The binder covers a mostly helical surface of a predicted PIN-domain nucleic-acid-binding protein from Caenispirillum bisanense. Two target helices and the loop between them present a patch of small and hydrophobic side chains bordered by charged ones.

Target sequence: MLSADTNVLLRYVLKDDEAQFDVVKPLLEGDEPFFISNIVFCELVWTLRRAYKIPKRDVAAVVRTLVGMDSTRCDDDAVGVALAFMDAGGDFADAMVAVEAGRAGAACLYTFDRGFARRADPAVCRVELLEA

Starting binder, a 93-residue minibinder: MDEESRRFYRRILEAMRDYHLLVTYILGYAIGEPDEEAAEEAERLFERNPEIRRIAEGAINFAKSALREKDFRAAERFLKKQFRKVERILRRQ

On the target, the patch includes Val67, Gly80, Val81, Leu83 and Ala84, with Arg64, Asp76, Asp87 and the loop residues Asp70 and Arg73 around it. The binder meets it mainly through helices 4 and 5. Each variant is built on the best design so far, called the working design, and compared with it. All structures and binding effects are computed rather than measured, and may be mistaken.

## Variant 1: positions 62, 65 and 85

The binder receives F62N, S65W and K85H, and the predicted outcome is a large decline in binding. In the starting design, Phe62 on helix 4 rests against target Arg64, Val67 and Leu83, and neighboring Ser65 hydrogen-bonds to target Arg64 and Asp87. Lys85 on helix 5 forms a salt bridge with target Asp76. The variant cannot be placed reliably on the target. Losing a hydrophobic ring, crowding a small site and removing a charge could each contribute.

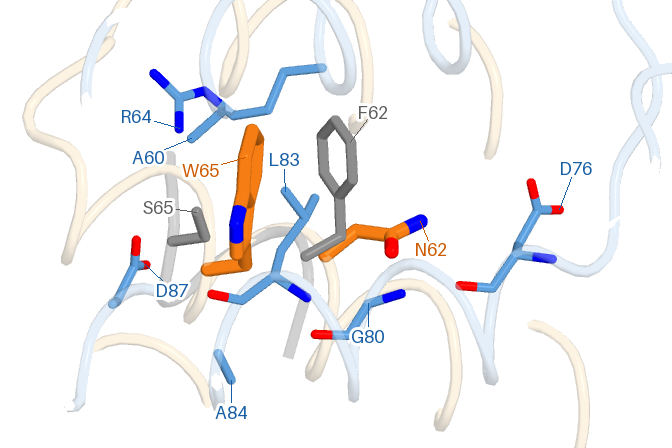
S65W and F62N overlaid on the earlier design's pose near target Arg64, Leu83 and Asp87, with old side chains gray, new ones orange and target residues blue. These views use one predicted model apiece and draw its polar contacts as dashes; some don't hold up in repeat predictions, and the text doesn't count them.

## Variant 2: positions 62, 82 and 85

If we introduce F62W, Q82M and K85R, we see much looser predicted binding. Tryptophan is bulkier than Phe62, and methionine cannot replace the hydrogen bond from Gln82, on helix 5, to target Asp76. Arginine keeps the charge of Lys85 but changes its geometry. No dependable model of the complex emerges to separate these effects.

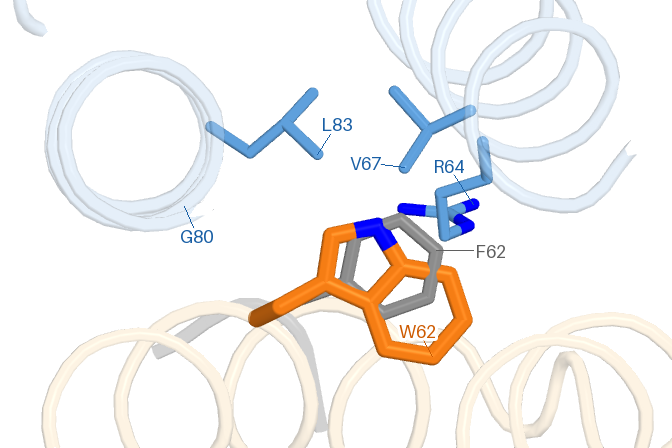
F62W with target Arg64, Val67, Gly80 and Leu83.

## Variant 3: positions 71, 84 and 85

Bearing D71E, R84K and K85I, the binder is expected to bind far less strongly. All three original residues form salt bridges: Asp71, in the loop between helices 4 and 5, with target Arg64, and Arg84 and Lys85 with target Asp70 and Asp76. The first two mutations keep the charge but alter its reach, while isoleucine removes it. The binding arrangement becomes uncertain, possibly because these pairings are disturbed.

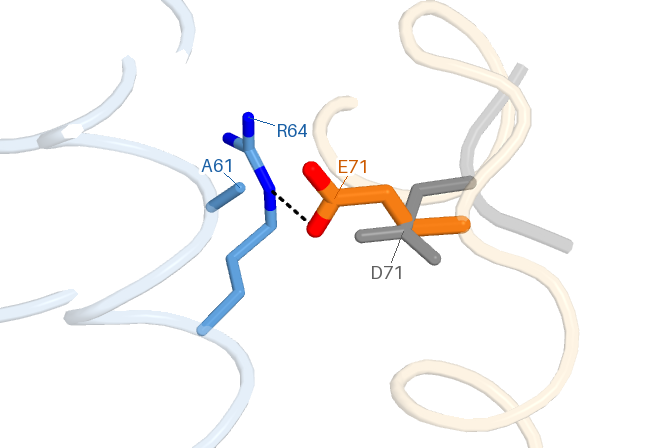
D71E with target Ala61 and Arg64.

## Variant 4: positions 16, 29 and 61

In the computational screen, M16K, Y29Q and N61S together are predicted to weaken binding sharply. Binder Met16, in a loop, and Tyr29, on helix 2, have no lasting contact with the target. Asn61 on helix 4 lies against target Gly80, Val81 and Ala84, making it the only direct interface change. The variant has no well-defined placement, and effects on the binder's fold cannot be excluded.

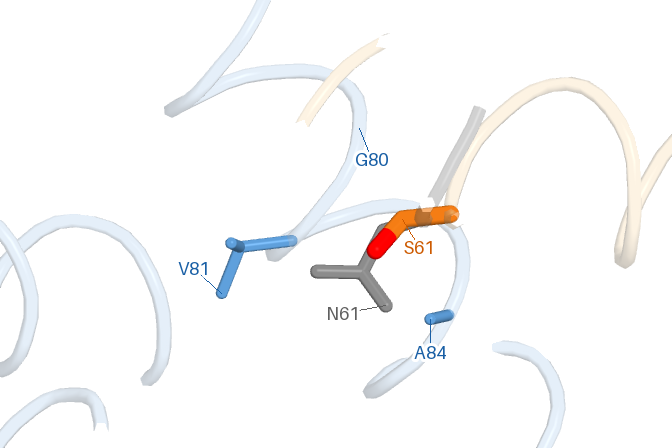
N61S with target Gly80, Val81 and Ala84.

## Variant 5: positions 61, 62 and 65

For the binder carrying N61T, F62M and S65N, the modelled association is disfavored relative to the working design. Thr61 gains a hydrogen bond to target Asp77 but leaves Ala84. Flexible Met62 keeps the partners of the phenylalanine and also reaches target Asp76, Val79 and Gly80. Asn65 still bonds to target Arg64 and touches Leu83, but loses Asp87, and the bond from binder Gln82 to target Asp76 disappears. The wider contacts apparently do not make up for what is lost.

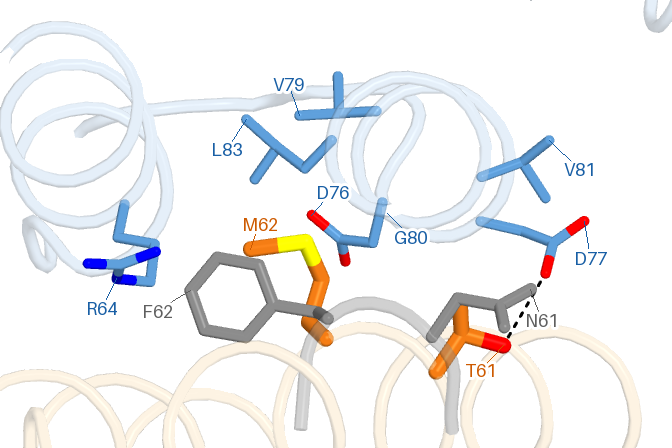
F62M and N61T with target Arg64, Asp76, Asp77, Val79, Gly80, Val81 and Leu83.

## Variant 6: position 61

With N61S alone, the binder's predicted hold on the target loosens greatly. Serine is shorter than asparagine and may cover target Gly80, Val81 and Ala84 less well, but the complex is too uncertain to confirm that explanation. This mutation is sufficient to produce a decline like that of variant 4, without the other two.

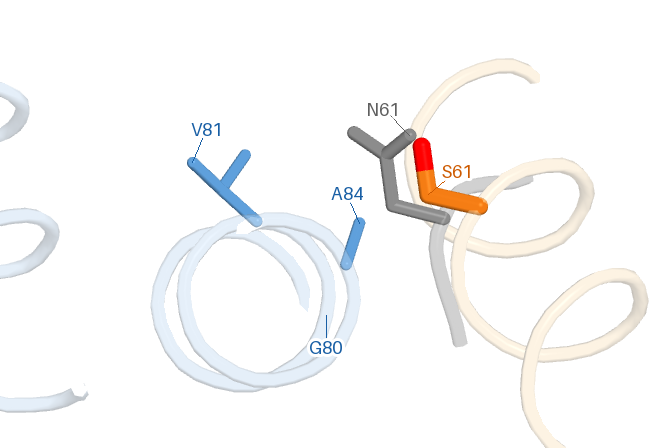
The single mutation N61S beside target Gly80, Val81 and Ala84.

## Variant 7: positions 62, 82 and 85

The next change combines F62T, Q82L and K85R, and the computed outcome is a steep decline. Threonine offers much less hydrophobic surface than Phe62 to target Val67 and Leu83, and leucine cannot hydrogen-bond to target Asp76 as Gln82 does. No reliable pose results. K85R is shared with variant 2, but neither variant isolates it.

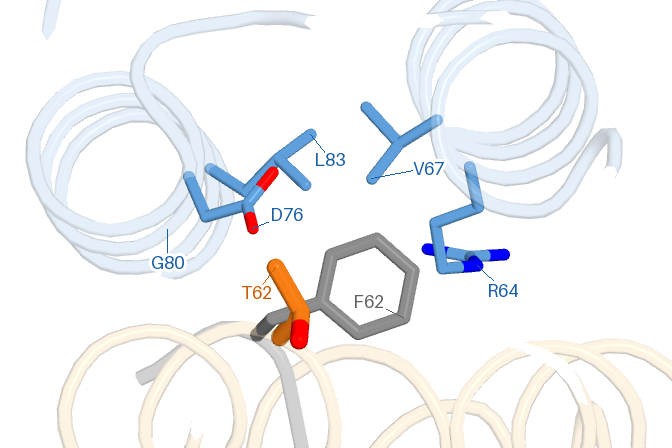
F62T with target Arg64, Val67, Asp76, Gly80 and Leu83.

## Variant 8: position 69

If we introduce E69N, the prediction is tighter binding. Glu69 on helix 4 lies against target Arg57 and Arg64 and forms a salt bridge with Arg57, but it also puts a negative charge near target Asp87. Neutral Asn69 gives up the bridge and hydrogen-bonds to Asp87. Nearby, binder Ser65 loses its bond to target Arg64 and settles against Leu83. Replacing repulsion with a hydrogen bond probably outweighs the losses. E69N enters the working design.

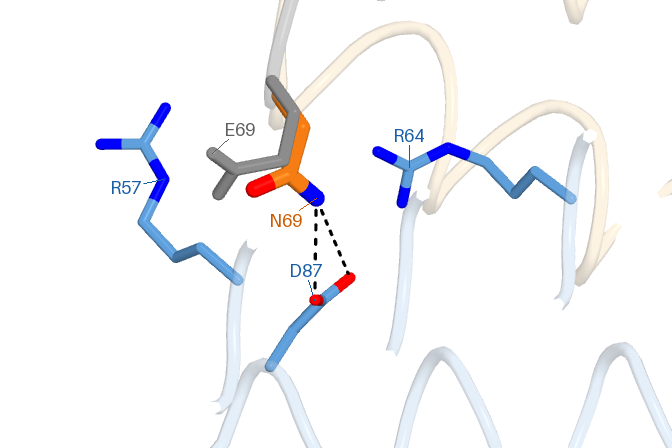
E69N with target Arg57, Arg64 and Asp87.

## Variant 9: positions 12, 40 and 61

Bearing I12M, E40R and N61G, the binder is predicted to bind with about the same strength. Positions 12 and 40, on helices 1 and 3, stay clear of the target. Gly61 only grazes target Gly80, whereas Asn61 now covers Gly80 and Val81, and binder Ser65 regains its bond to target Arg64. Because glycine is tolerated here, lost bulk alone is an unconvincing explanation for N61S, although the backgrounds differ. The mutations are not kept.

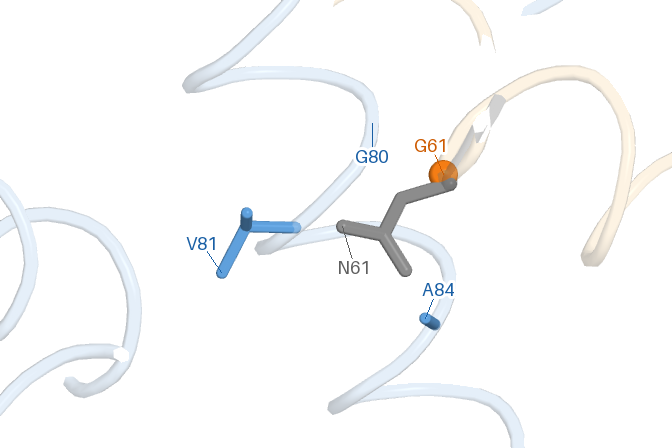
N61G with target Gly80, Val81 and Ala84.

## Variant 10: positions 71, 77 and 85

The combination of D71T, R77A and K85E is predicted to weaken binding severely. Threonine removes the charge that pairs Asp71 with target Arg64, and glutamate at 85 would put a negative charge beside target Asp76. Binder Arg77 on helix 5 only brushes the target near Gly68, Met69 and Asp70. The variant finds no trustworthy placement, plausibly because charge complementarity is lost.

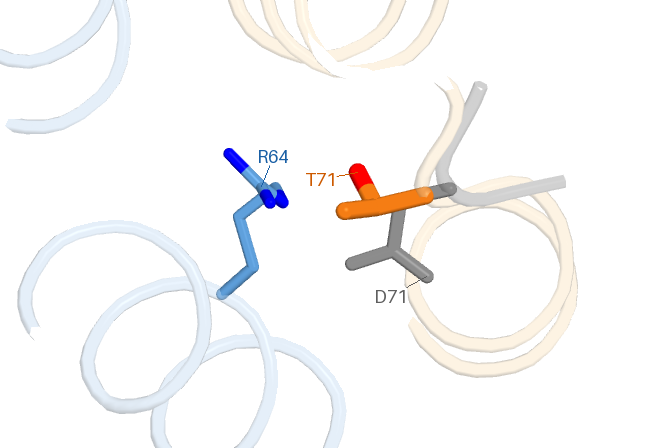
D71T overlaid on the earlier design's pose beside target Arg64.

## Variant 11: positions 62, 65 and 69

With F62L, S65K and N69T in the binder, the computed association is strongly disfavored. Leucine keeps position 62 hydrophobic but lacks the ring. Ser65 and Asn69 both hydrogen-bond to target Asp87, and a long lysine and a branched threonine may be unable to reproduce that geometry. The pose is unresolved, so the cause remains open.

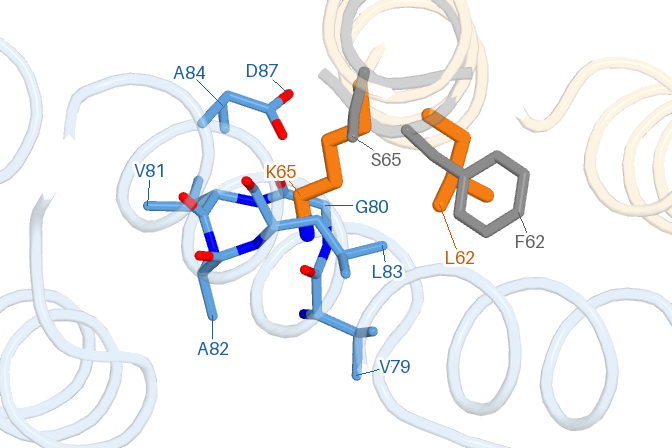
S65K and F62L overlaid on the earlier design's pose, with the target stretch from Val79 to Ala84 and Asp87.

## Variant 12: positions 39, 54 and 63

With A39V, R54K and A63M, the modelled hold on the target tightens. Position 39 is on helix 3 and the others are on helix 4, and none makes persistent contact with the target before or after. The contacts therefore do not explain the gain. Larger hydrophobic residues at 39 and 63 might stabilize the binder, but no mutation can be credited individually. All three join E69N in the working design.

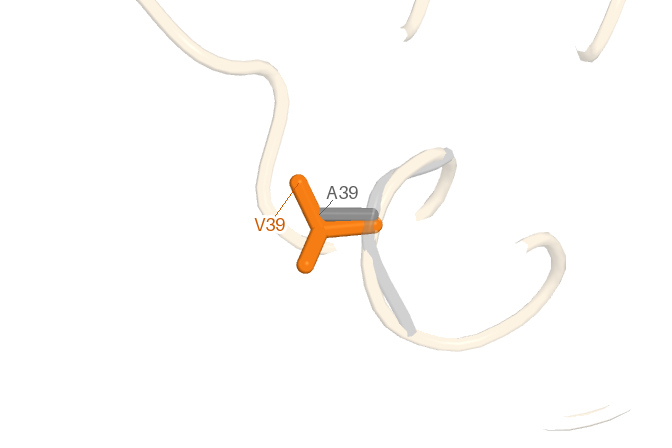
A39V, with no target residue close enough to be drawn.

## Variant 13: position 69

A single change, N69R, is made to the binder, and the predicted outcome is a decline. Asn69 rests against target Arg64 and hydrogen-bonds to Asp87. Arg69 still touches Arg64, and forms both a salt bridge with Asp87 and a hydrogen bond to its backbone. These contacts look favorable and do not account for the result. Confining a long, positive side chain beside target Arg64 may be costly. Asn69 stays.

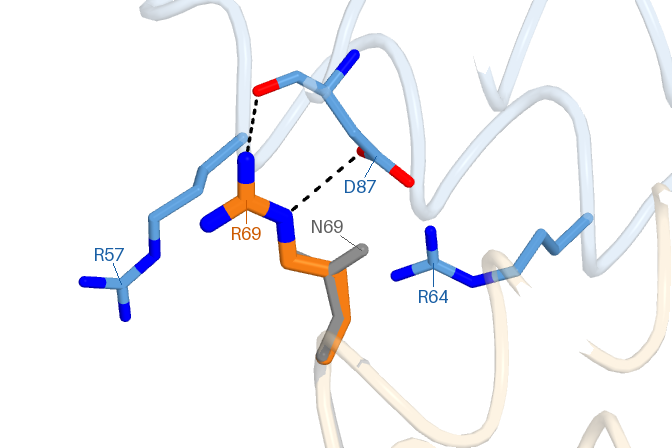
N69R with target Arg57, Arg64 and Asp87.

## Variant 14: positions 62, 74 and 84

If we introduce F62Y, A74F and R84S, the expected binding is much looser. Tyr62 gains a hydrogen bond to the backbone of target Arg64 but loses Leu83. On helix 5, Ala74 sits against target Arg64, whereas Phe74 meets Thr65, Gly68 and Met69 instead. Ser84 abandons the salt bridge with target Asp70. Binder Arg73 also gains a bond to target Thr65 while Asn61 leaves Val81, suggesting that the added bulk shifts the binder.

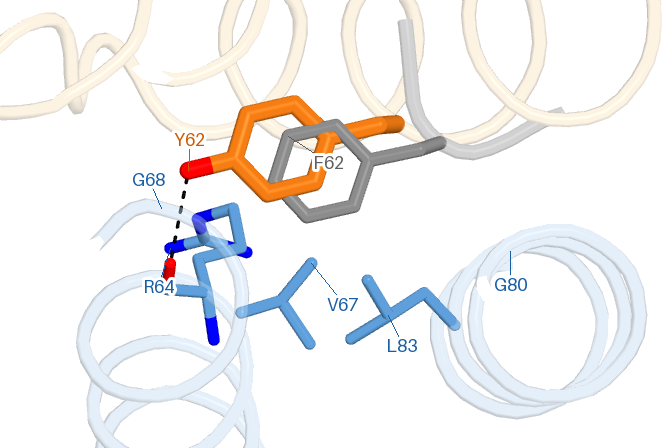
F62Y with target Arg64, Val67, Gly68, Gly80 and Leu83.

## Variant 15: positions 26, 69 and 82

Bearing I26V, N69E and Q82N, the binder is predicted to bind far less strongly. Position 26 on helix 2 remains off the interface, and position 82 is by now only marginally in touch with target Asp76, with either side chain. Glu69 restores the salt bridge with target Arg57 but replaces the hydrogen bond to Asp87 with repulsion, and binder Ser65 leaves target Leu83. This agrees with variant 8, though the other mutations may add to the loss.

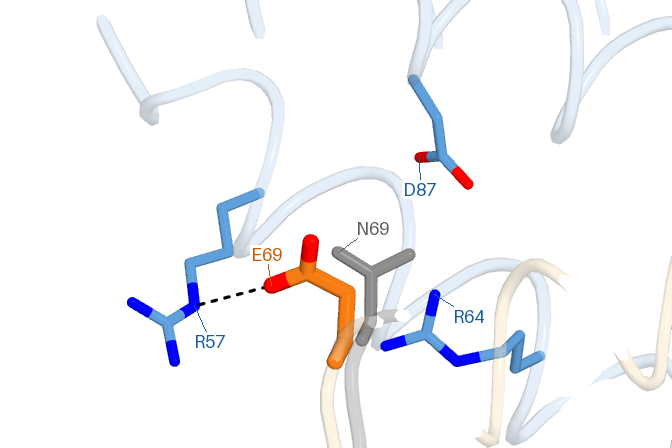
N69E with target Arg57, Arg64 and Asp87.

## Variant 16: positions 18, 58 and 81

Together, D18P, G58S and K81R are predicted to weaken binding. Loop position 18 makes no stable target contact. Ser58 on helix 4 presses against target Asp77, which glycine scarcely reaches. Lys81 on helix 5 hydrogen-bonds to the backbone of target Val67, Met69 and Thr72. Arg81 preserves these bonds, remains near the like charge of target Arg73 and adds a salt bridge with Asp76. The contacts do not explain the decline, which could instead involve strain from proline or crowding at 58.

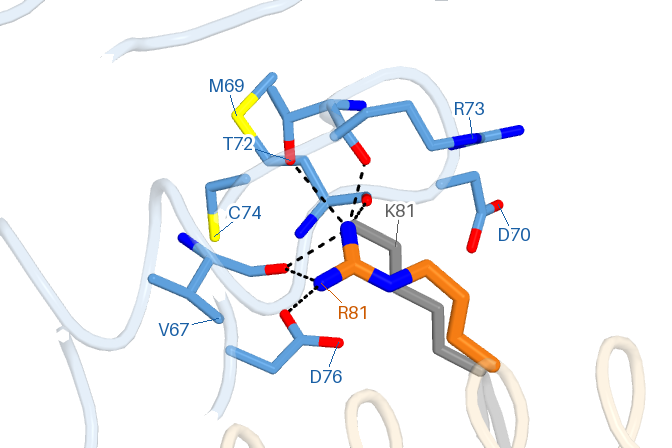
K81R with target Val67, Met69, Asp70, Thr72, Arg73, Cys74 and Asp76.

## Variant 17: positions 19, 21 and 25

For the binder carrying Y19K, L21A and Y25F, the predicted association is favored over the working design. Position 19 is in a loop and the others are on helix 2, none in steady contact with the target before or after. The gain is presumably indirect, perhaps through the binder's own packing, and belongs to the set as a whole. All three are carried forward.

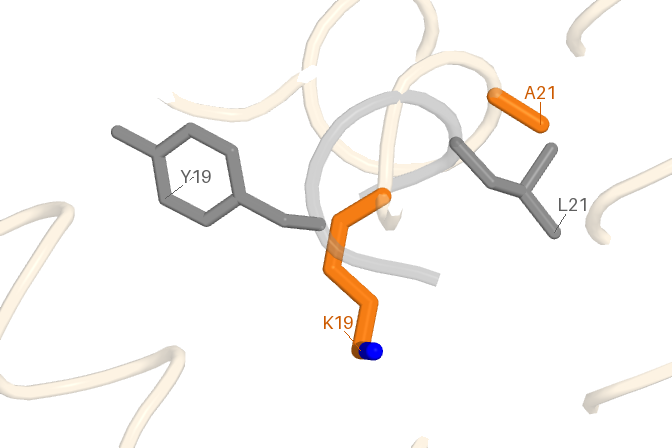
Y19K and L21A, with no target residue near enough to be drawn.

## Variant 18: position 65

With S65Y, the computed hold on the target loosens greatly. Ser65 hydrogen-bonds to target Arg64 and Asp87 while touching Leu83. Tyr65 keeps the bond to Arg64 and spreads across Leu83, Ala84 and Asp87, but no longer bonds to Asp87. Binder Gly58 and Asn61 gain bonds to target Asp77, suggesting that helix 4 shifts to accommodate the ring. The lost bond and that displacement may outweigh the extra contact. Ser65 is retained.

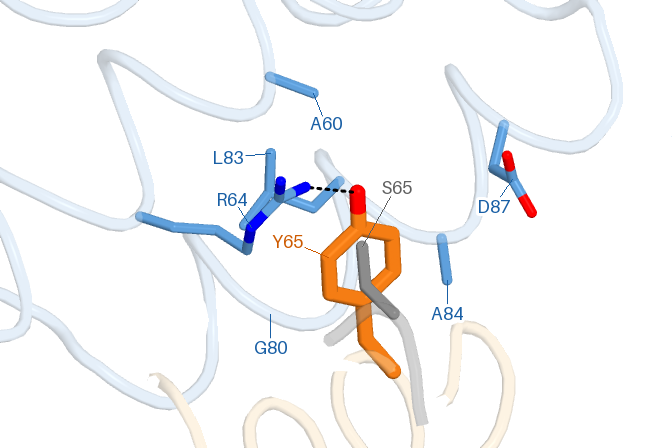
S65Y with target Ala60, Arg64, Gly80, Leu83, Ala84 and Asp87.

## The final design and the target's preferences

The best design overall is variant 17, which carries Y19K, L21A, Y25F, A39V, R54K, A63M and E69N. It is predicted to bind far better than the starting design, with a confidently modelled interface.

Final sequence: MDEESRRFYRRILEAMRDKHALVTFILGYAIGEPDEEAVEEAERLFERNPEIRKIAEGAINFMKSALRNKDFRAAERFLKKQFRKVERILRRQ

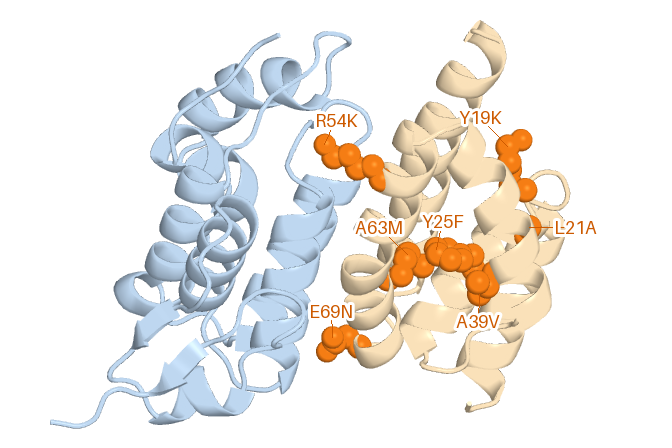
The final complex, with the target pale blue, the binder pale orange and side chains that differ from the start as orange spheres.

On helix 4, the predictions favor a small polar residue at 65 and a neutral amide at 69, with Ser65 and Asn69 both hydrogen-bonding to target Asp87. Phe62 supplies hydrophobic contact with target Val67 and Leu83. Every variant that replaces it fares worse, though always with other mutations present. Asn61 suits target Gly80 and Val81, and glycine is tolerated there in one combination.

Beyond that helix, the favored design keeps acidic Asp71 and small Ala74 against target Arg64, and aromatic Phe78 against Val67 and Asp76. Lys81 bonds to the target backbone at Val67, Met69 and Thr72, while basic Arg84 and Lys85 pair with target Asp70 and Asp76. None of these positions is tested alone.

The predictions argue against serine at 61, a bulky side chain at 65, glutamate or arginine at 69, and combinations that remove the salt bridges of positions 71, 84 and 85. They can favor changes away from the interface, but they do not reward added contacts for their own sake.